Designing a nanobody against an integron gene cassette protein

How can one binder complement a helix, an adjoining strand and a mixture of oily and acidic side chains? That is the problem posed by this site on an integron gene cassette protein from Actinomycetes. All structures and outcomes here are computed, with the effect of each edit inferred from a predicted complex and never measured.

Target sequence, possibly a single domain: MTILVQVLEQGYSHSTPWQQRRYQFVDAAHIVGLRLDGQSGVWLDMTRPGESHQLALTPSPDLSVYFLMRVFDDIANCERQGGSWLIGHDGSNLESITATRFPMP

Starting nanobody: QVQLVESGGGLVQAGGSLRLSCAASGYIDDDYPMGWYRQAPGKERELVAGIITGDGSTYYADSVKGRFTISRDNAKNTVYLQMNSLKPEDTAVYYCAALNLSRFRRMYWGQGTQVTVSS

The two are predicted to dock like this:
């Protein structure tokens, strides 16, 4: 069972439009911590020392709390259901978070 | 292990107020989110309000903004939901939730407390 979580490919600032941001996936099993920065960025700390990923860069701090709560709620739901999952958003609506089984049907 | 115990639910008339409490045992003093979800009969559970315990950042669903306030008491490991100007559509079972990001990466849930708002 593998749960992959969409993260930003690098640390972006609000000067980079959301359409230009690129994404990668990390294994949820390796997430050990989280941090909010002062620009509404949400960061994940990984089991490998010094490895961190920007989960999201949202327009406001309240959306960062929402995004964080929703992503981890989805991880928990995917763990309960079993199988392998991709958790992310469609790239056009940061408040839209989806979980999709893989390999894709 | 995290254990969550909700209290403060009940029956109230529309326009009234209730204060929900969620006592957590464990690590509420880290930068972990806690929050309140609700589930009305026949509906999916929805996030109502959330708080990051470390920096105090909060979230509210649009349906409750201006009426509900989430807060915490670090000394008691307790999170509160003050619910004002209650409406019949707020009727639901309210669940406390906490995220643990240690080796288990789990959402922990309370047993739920019923809130009923009569018209």
């Amino acid at each position: 069972m593998t749960i992959l979580v969409q993260v930003l490919e690098q640390g972006y600032s609000h000067s980079t439009p959301w359409q230009q941001r690129r994404y990668q996936f990390v294994d949820a099993a390796h997430i050990v911590g989280l941090r909010l920065d002062g620009q509404s960025g949400v960061w994940l700390d990984m089991t490998r020392p010094g490895e961190s990923h920007q989960l999201a860069l949202t327009p406001s701090p309240d959306l960062s709390v929402y995004f964080l709560m929703r992503v981890f709620d989805d991880i928990a739901n995917c763990e309960r259901q079993g199988g392998s999952w991709l958790i992310g958003h469609d790239g056009s609506n940061l408040e839209s978070i989806t979980a999709t089984r893989f390999p894709m049907p | 292990q995290v254990q969550l115990v909700e209290s403060g639910g009940g029956l109230v008339q529309a326009g009234g107020s209730l204060r929900l409490s969620c006592a957590a045992s464990g690590y509420i003093d880290d930068d972990y989110p806690m929050g309140w979800y609700r589930q009305a009969p026949g509906k999916e559970r929805e996030l109502v309000a959330g708080i990051i315990t470390g920096d105090g950042s909060t979230y509210y669903a649009d349906s409750v903004k201006g009426r509900f306030t989430i807060s915490r008491d670090n000394a008691k490991n307790t999170v509160y939901l003050q619910m004002n100007s209650l409406k019949p559509e707020d009727t639901a079972v309210y669940y406390c939730a906490a995220l643990n990001l240690s080796r288990f990466r789990r959402m922990y849930w309370g047993q739920g407390t019923q809130v009923t708002v009569s018209s």

Numbering is sequential along each chain and follows no antibody scheme. In the starting model, binder Pro33, Leu47, Ile52 and Tyr59 lie along the target's helix around Val65, Tyr66 and Met69. In the binder's CDR3 loop, Leu99 and Leu101 meet target Phe72, and Leu101 also reaches strand residues Gly33 and Leu34. Binder Arg45 and Arg105 form salt bridges with target Asp73 and Glu79, respectively. Each round edits the current lead, which at first is this design.

1. Problem: What does Leu101Met do in CDR3? Solution: It leaves predicted binding about the same, so the current lead stays. Leucine rests against target Gly33, Leu34 and Phe72. Methionine is similarly sized and nonpolar, which may explain why it is tolerated, but the variant cannot be placed reliably enough to read its contacts.

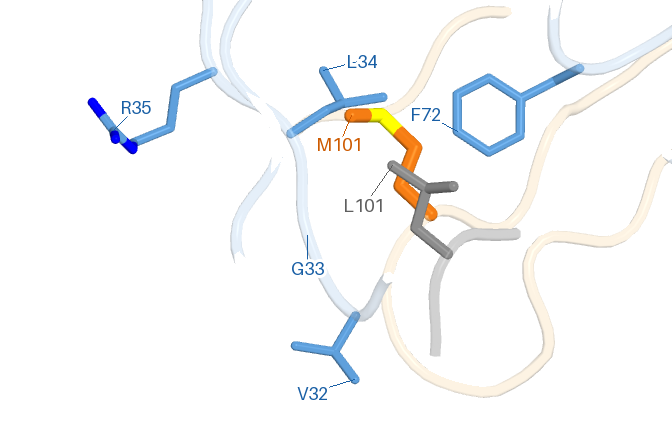
Leu101Met laid onto the earlier design's pose near target Gly33, Leu34 and Phe72, with the old side chain gray, the new one orange and target residues blue. The close-ups each come from a single predicted structure, whose polar contacts are dashed; the text counts only contacts that most of the models share.

2. Problem: How does Ser57Lys/Thr58Arg fare in CDR2? Solution: The pair is expected to hurt and is dropped. Ser57 only grazes target Leu36, Pro61 and Val65, while Thr58 brushes Asp62 and Val65. Long, charged side chains may suit this largely nonpolar edge poorly, despite the nearby aspartate. The variant's pose is uncertain, and neither edit can be blamed separately.

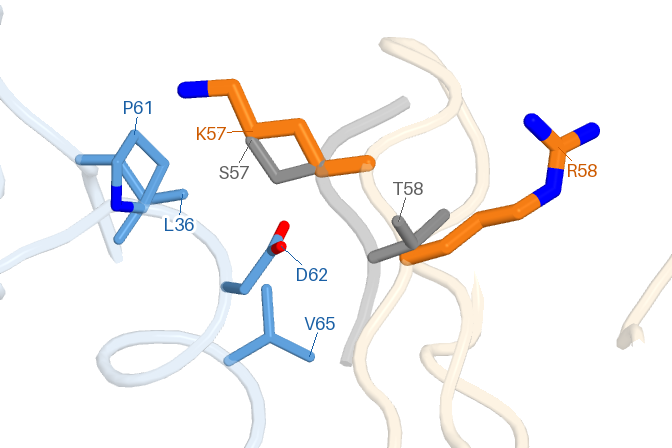
Ser57Lys/Thr58Arg beside target Leu36, Pro61, Asp62 and Val65.

3. Problem: What follows from Phe104Ile in CDR3? Solution: The variant is a poorer predicted binder and is set aside. Phe104 has no consistent contact with the target, and the isoleucine version yields no dependable pose, so the contacts do not explain the loss.

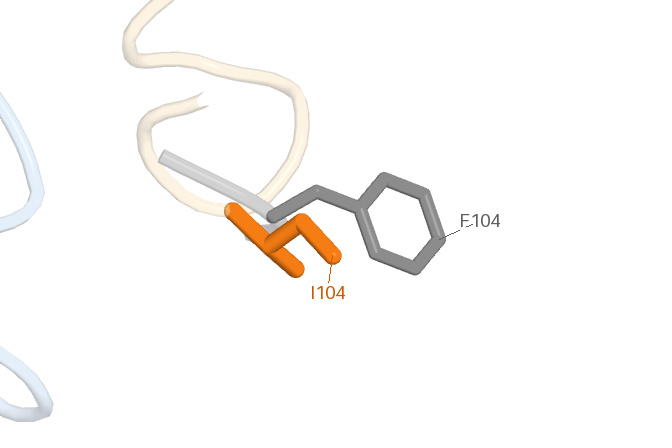
Phe104Ile, with no target residue close enough to be drawn.

4. Problem: How does the design respond to Leu101Lys? Solution: This edit is expected to hurt, and leucine stays. Lysine would bring a charge to the spot that leucine fills against target Leu34 and Phe72. No reliable pose emerges, but the contrast with methionine suggests that this nonpolar patch accepts a flexible chain more readily than a charged one.

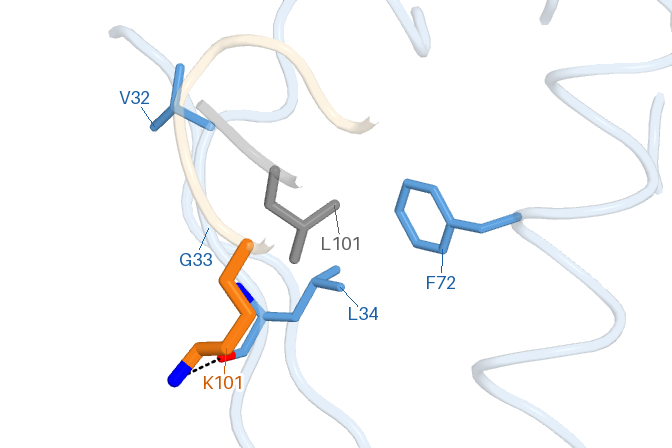
Leu101Lys near target Val32, Gly33, Leu34 and Phe72.

5. Problem: What comes of Asp55Gly/Leu99Asp, in CDR2 and CDR3? Solution: Together they give a poorer predicted binder, and neither is kept. Asp55 hardly reaches target Leu36, whereas Leu99 sits against Phe72. An aspartate at 99 would put negative charge beside that ring and near target Asp73. This is a plausible cost, though the pose is uncertain and the glycine may contribute.

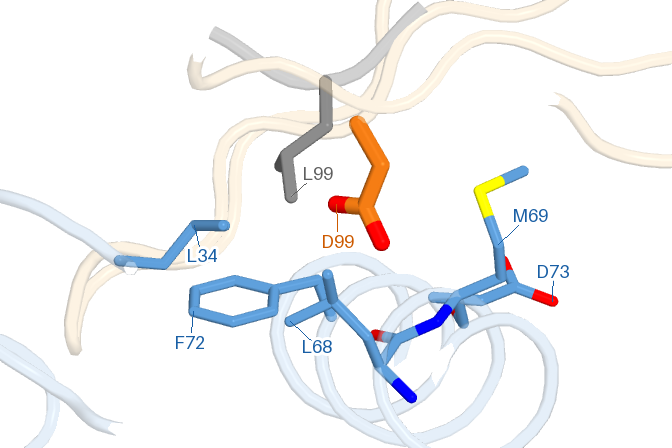
Leu99Asp laid onto the earlier design's pose, near target Met69, Phe72 and Asp73.

6. Problem: Where does Tyr59Phe, in CDR2, leave the design? Solution: It is expected to hurt, so tyrosine remains. Tyr59 lies against target Asp62, Val65 and Tyr66, and the edit removes only its hydroxyl. That polar tip may suit the surroundings of Asp62, but no hydrogen bond is seen there, and the variant has no trustworthy pose to settle the matter.

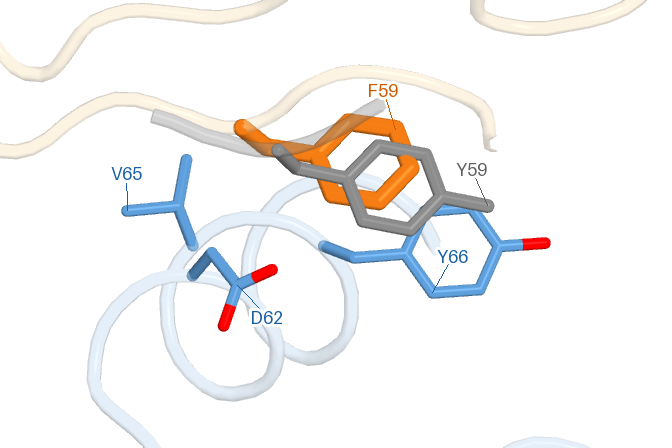
Tyr59Phe beside target Asp62, Val65 and Tyr66.

7. Problem: What is the effect of Asp31Glu/Gly35Ala in CDR1? Solution: The result is a poorer predicted binder, and the current lead is unchanged. Asp31 skims target Leu34, and Gly35 skims Met69. Each edit adds a carbon, so crowding is conceivable, but without a reliable pose the cause stays open.

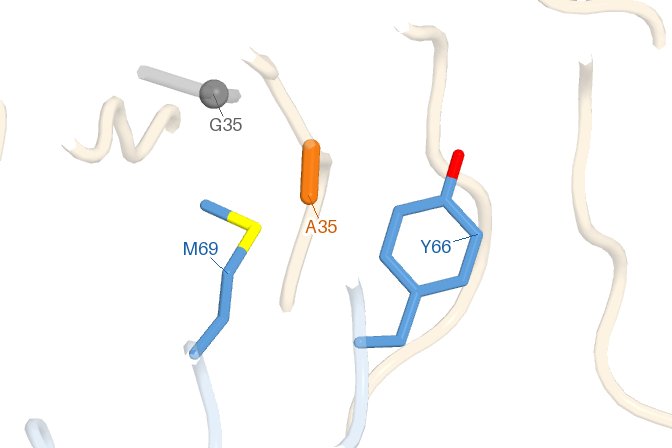
Gly35Ala near target Tyr66 and Met69.

8. Problem: How does CDR3 take Leu99Ala/Phe104Ile? Solution: The combination is expected to help and becomes the current lead. Ala99 still touches target Phe72, and residue 104 still has no stable contact. The gains appear at binder Arg106, which hydrogen-bonds to the backbone of target Ala28, lies against Ile75 and forms a salt bridge with Glu79. The smaller side chains may let the loop settle differently. Phe104Ile was unfavorable alone, so its effect may depend on context, and Leu99Ala has no separate test.

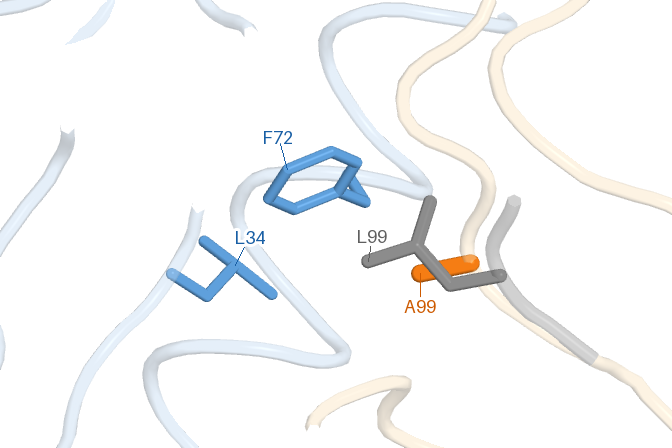
Leu99Ala near target Leu34 and Phe72.

9. Problem: What happens with Pro33Ala in CDR1? Solution: It makes a better predicted binder and is carried forward. Proline touches target Leu34, Leu68 and Met69, while alanine keeps only Met69. Binder Leu101 now reaches target Leu68 and forms a backbone hydrogen bond with Leu34, and binder Ile104 meets target Ile31. Some contacts lapse, including binder Arg106's bond to target Ala28 and binder Tyr37's contact with Met69. A smaller residue at 33 may give CDR3 room to lie along the strand.

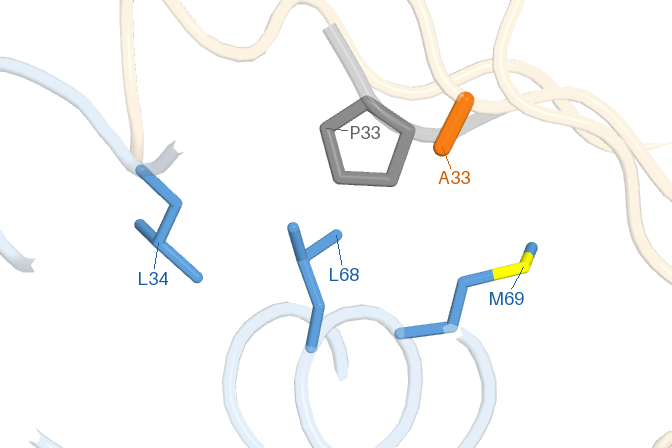
Pro33Ala beside target Leu34, Leu68 and Met69.

10. Problem: What does Met107Arg bring to CDR3? Solution: It is expected to help, and the variant takes over as the current lead. Methionine lies against target Phe72 and Asp73. Arginine gives up the Phe72 contact and forms a salt bridge with Asp73, which binder Arg45 no longer does. In the binder's framework, Tyr37 hydrogen-bonds to Asp73 and regains Met69, while binder Ala33 loses Met69. Positive charge appears to suit this acidic stretch of helix.

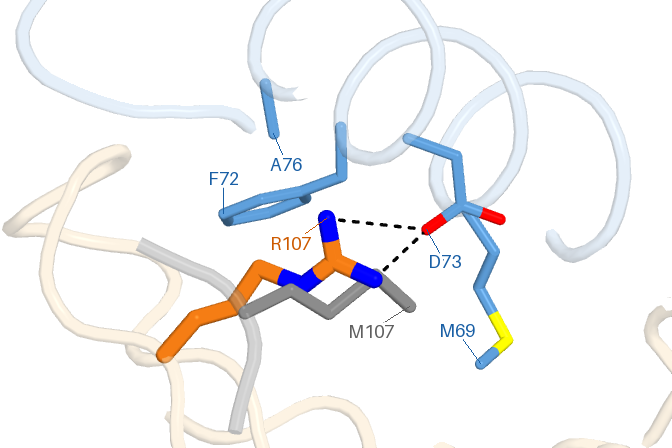
Met107Arg near target Met69, Phe72, Asp73 and Ala76.

11. Problem: What does Leu101Trp do to the design? Solution: It gives a far poorer predicted binder and is discarded. Leu101 by now nestles against target Leu68 and Phe72 while its backbone bonds to Leu34. The variant has no dependable pose, but tryptophan's rigid double ring is probably too bulky for this space between helix and strand.

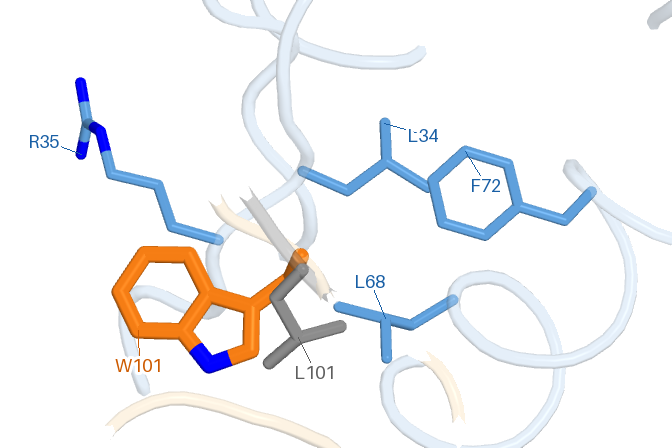
Leu101Trp among target Leu34, Arg35, Leu68 and Phe72.

12. Problem: And what about Leu101Pro? Solution: This edit is expected to hurt greatly, so leucine stays. Proline lacks a backbone NH and restricts the chain's shape, either of which could disrupt the hydrogen bond with target Leu34. It also has less reach toward Leu68 and Phe72. These are inferences, since the variant cannot be placed with confidence.

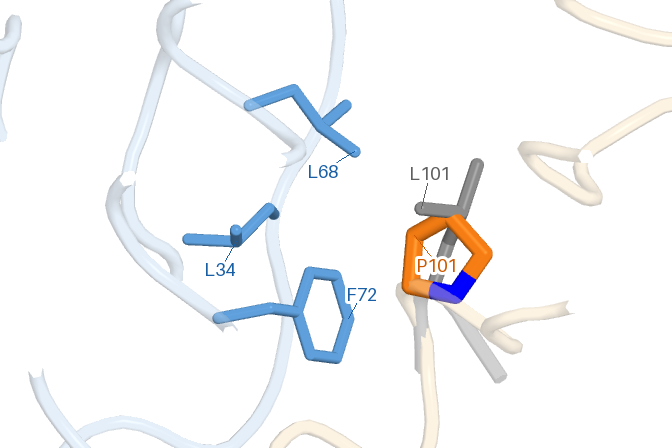
Leu101Pro near target Leu34, Leu68 and Phe72.

13. Problem: How does Ser102Gly/Arg105Glu play out in CDR3? Solution: The variant is a much poorer predicted binder and is not kept. Arg105 forms a salt bridge with target Glu79 and hydrogen-bonds to the backbone of Ala28 and Ile31, whereas glutamate holds no lasting contact. Residue 102 merely brushes target Val32 and Gly33 in both forms. Binder Arg107 picks up Glu79, but binder Tyr37 loses its bond to Asp73, and binder Arg103 its backbone bond to Val32. Repulsion from Glu79 is the likeliest cause, although glycine may also loosen the loop.

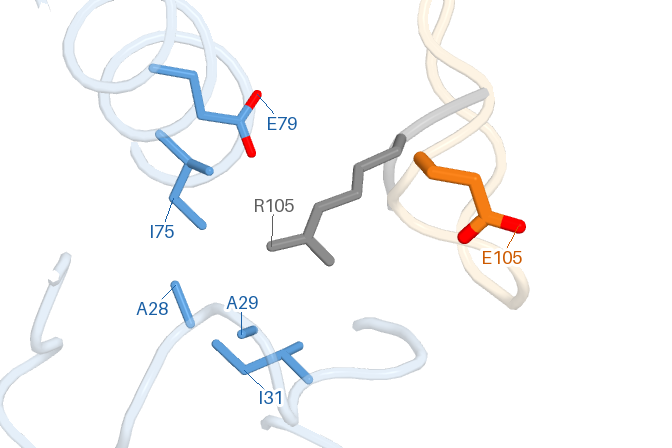
Arg105Glu near target Ala28, Ile31, Ile75 and Glu79.

14. Problem: What results from Gly50Val/Arg105Lys, in CDR2 and CDR3? Solution: Predicted binding is about level, and the current lead stands. Valine fits against target Val65 and Met69, which glycine scarcely reaches. Lysine keeps the salt bridge with Glu79 but loses arginine's bonds to the target backbone. Elsewhere, binder Ile52 gains target Leu36, and binder Arg103 loses its bond to Val32. Positive charge may be the main need at 105, though a gain from one edit could mask a loss from the other.

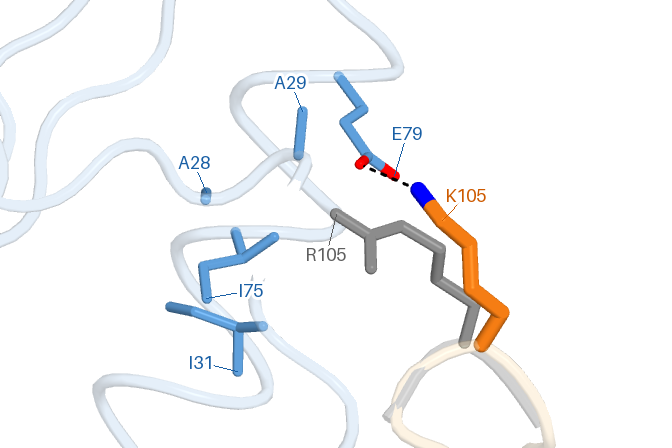
Arg105Lys near target Ala28, Ile31, Ile75 and Glu79.

15. Problem: How does Ala33Ile/Thr58Ala, in CDR1 and CDR2, compare? Solution: The pair is expected to hurt and is left behind. Isoleucine presses against target Leu68, Met69 and Phe72, where alanine has only a light touch on the first two. Residue 58 stays marginal to Asp62 and Val65. The added contact thus brings no overall benefit. As in round 9, a small residue at 33 seems preferable, although Thr58Ala may share the blame.

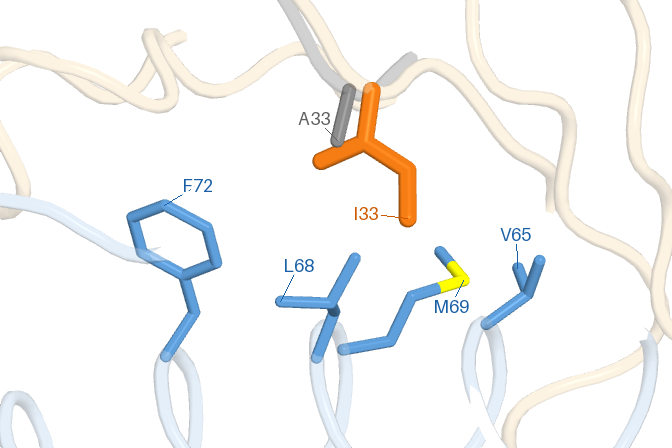
Ala33Ile beside target Val65, Leu68, Met69 and Phe72.

16. Problem: What does Tyr59Leu mean for the design? Solution: A far poorer predicted binder results, and tyrosine is retained. Leucine keeps the contacts with target Val65 and Tyr66 and adds Met69, while binder Ile104 gains target Gly33, so the contacts do not account for the drop. Since phenylalanine also fares worse, tyrosine's ring and hydroxyl may both matter.

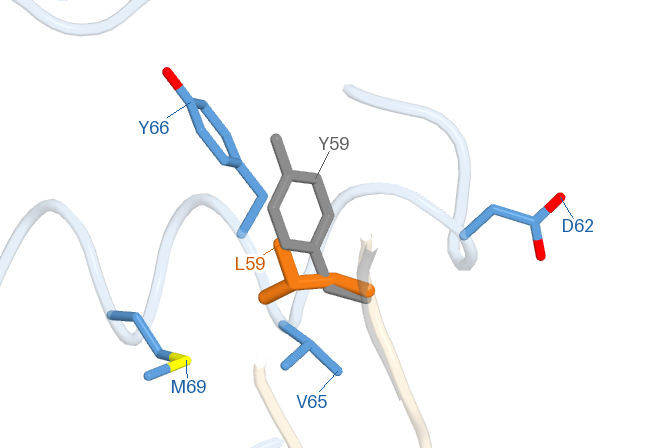
Tyr59Leu beside target Asp62, Val65, Tyr66 and Met69.

17. Problem: What comes of Ala99Tyr/Leu101Met in CDR3? Solution: The pair is expected to help and becomes the current lead. Alanine touches only target Phe72, while tyrosine spans Met69, Phe72 and Asp73 and hydrogen-bonds to Asp73. Met101 keeps the backbone bond to target Leu34 and the contact with Leu68, trading Phe72 for packing against Leu34 and Arg35. Binder Ala33, Leu47 and Ile52 gain target Met69, Tyr66 and Leu36, respectively, while binder Arg103 loses its bond to Val32. Tyrosine's ring and polar tip seem well matched to this mixed surface. Leu101Met was neutral in round 1, but on a different background, so the credit belongs to the pair.

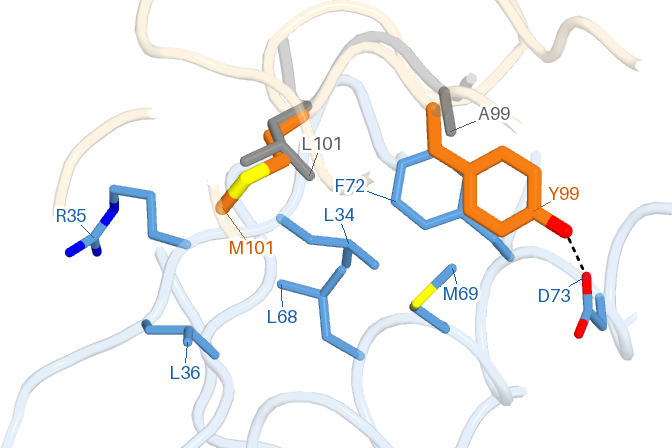
Ala99Tyr/Leu101Met among target Leu34, Arg35, Leu68, Met69, Phe72 and Asp73.

The design from round 17 is the best overall. It carries Pro33Ala/Leu99Tyr/Leu101Met/Phe104Ile/Met107Arg and is a far better predicted binder than the start, with a confidently modelled interface.

Final nanobody: QVQLVESGGGLVQAGGSLRLSCAASGYIDDDYAMGWYRQAPGKERELVAGIITGDGSTYYADSVKGRFTISRDNAKNTVYLQMNSLKPEDTAVYYCAAYNMSRIRRRYWGQGTQVTVSS

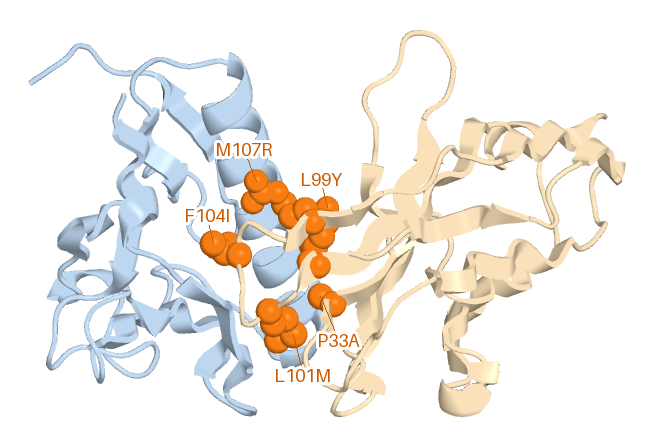
The whole final complex, with the target pale blue, the binder pale orange and the side chains that differ from the start shown as orange spheres.

For this target, the predictions favor a binder that covers the helix and pairs with the neighboring strand. Along the helix, binder Leu47, Ile52 and Tyr59 cover target Val65, Tyr66 and Met69, with tyrosine preferred at 59 and small alanine at 33. Binder Tyr37 and Tyr99 each combine packing on Met69 with a hydrogen bond to Asp73.

Along the strand, the predictions favor a medium-sized nonpolar residue at 101, leucine or methionine, with its backbone free to bond to target Leu34. In the final model, binder Ile104 bonds to the backbone of target Val32 and lies against Ile31, Leu34 and Phe72. At the acidic end of the helix they favor positive charge at 105 and 107, where both arginines finish paired with target Glu79.

The predictions argue against lysine, tryptophan or proline at 101 and against phenylalanine or leucine at 59. Less firmly, because these edits come in pairs, they also advise avoiding acidic residues at 99 or 105, extra bulk at 33, and long basic side chains at 57 and 58.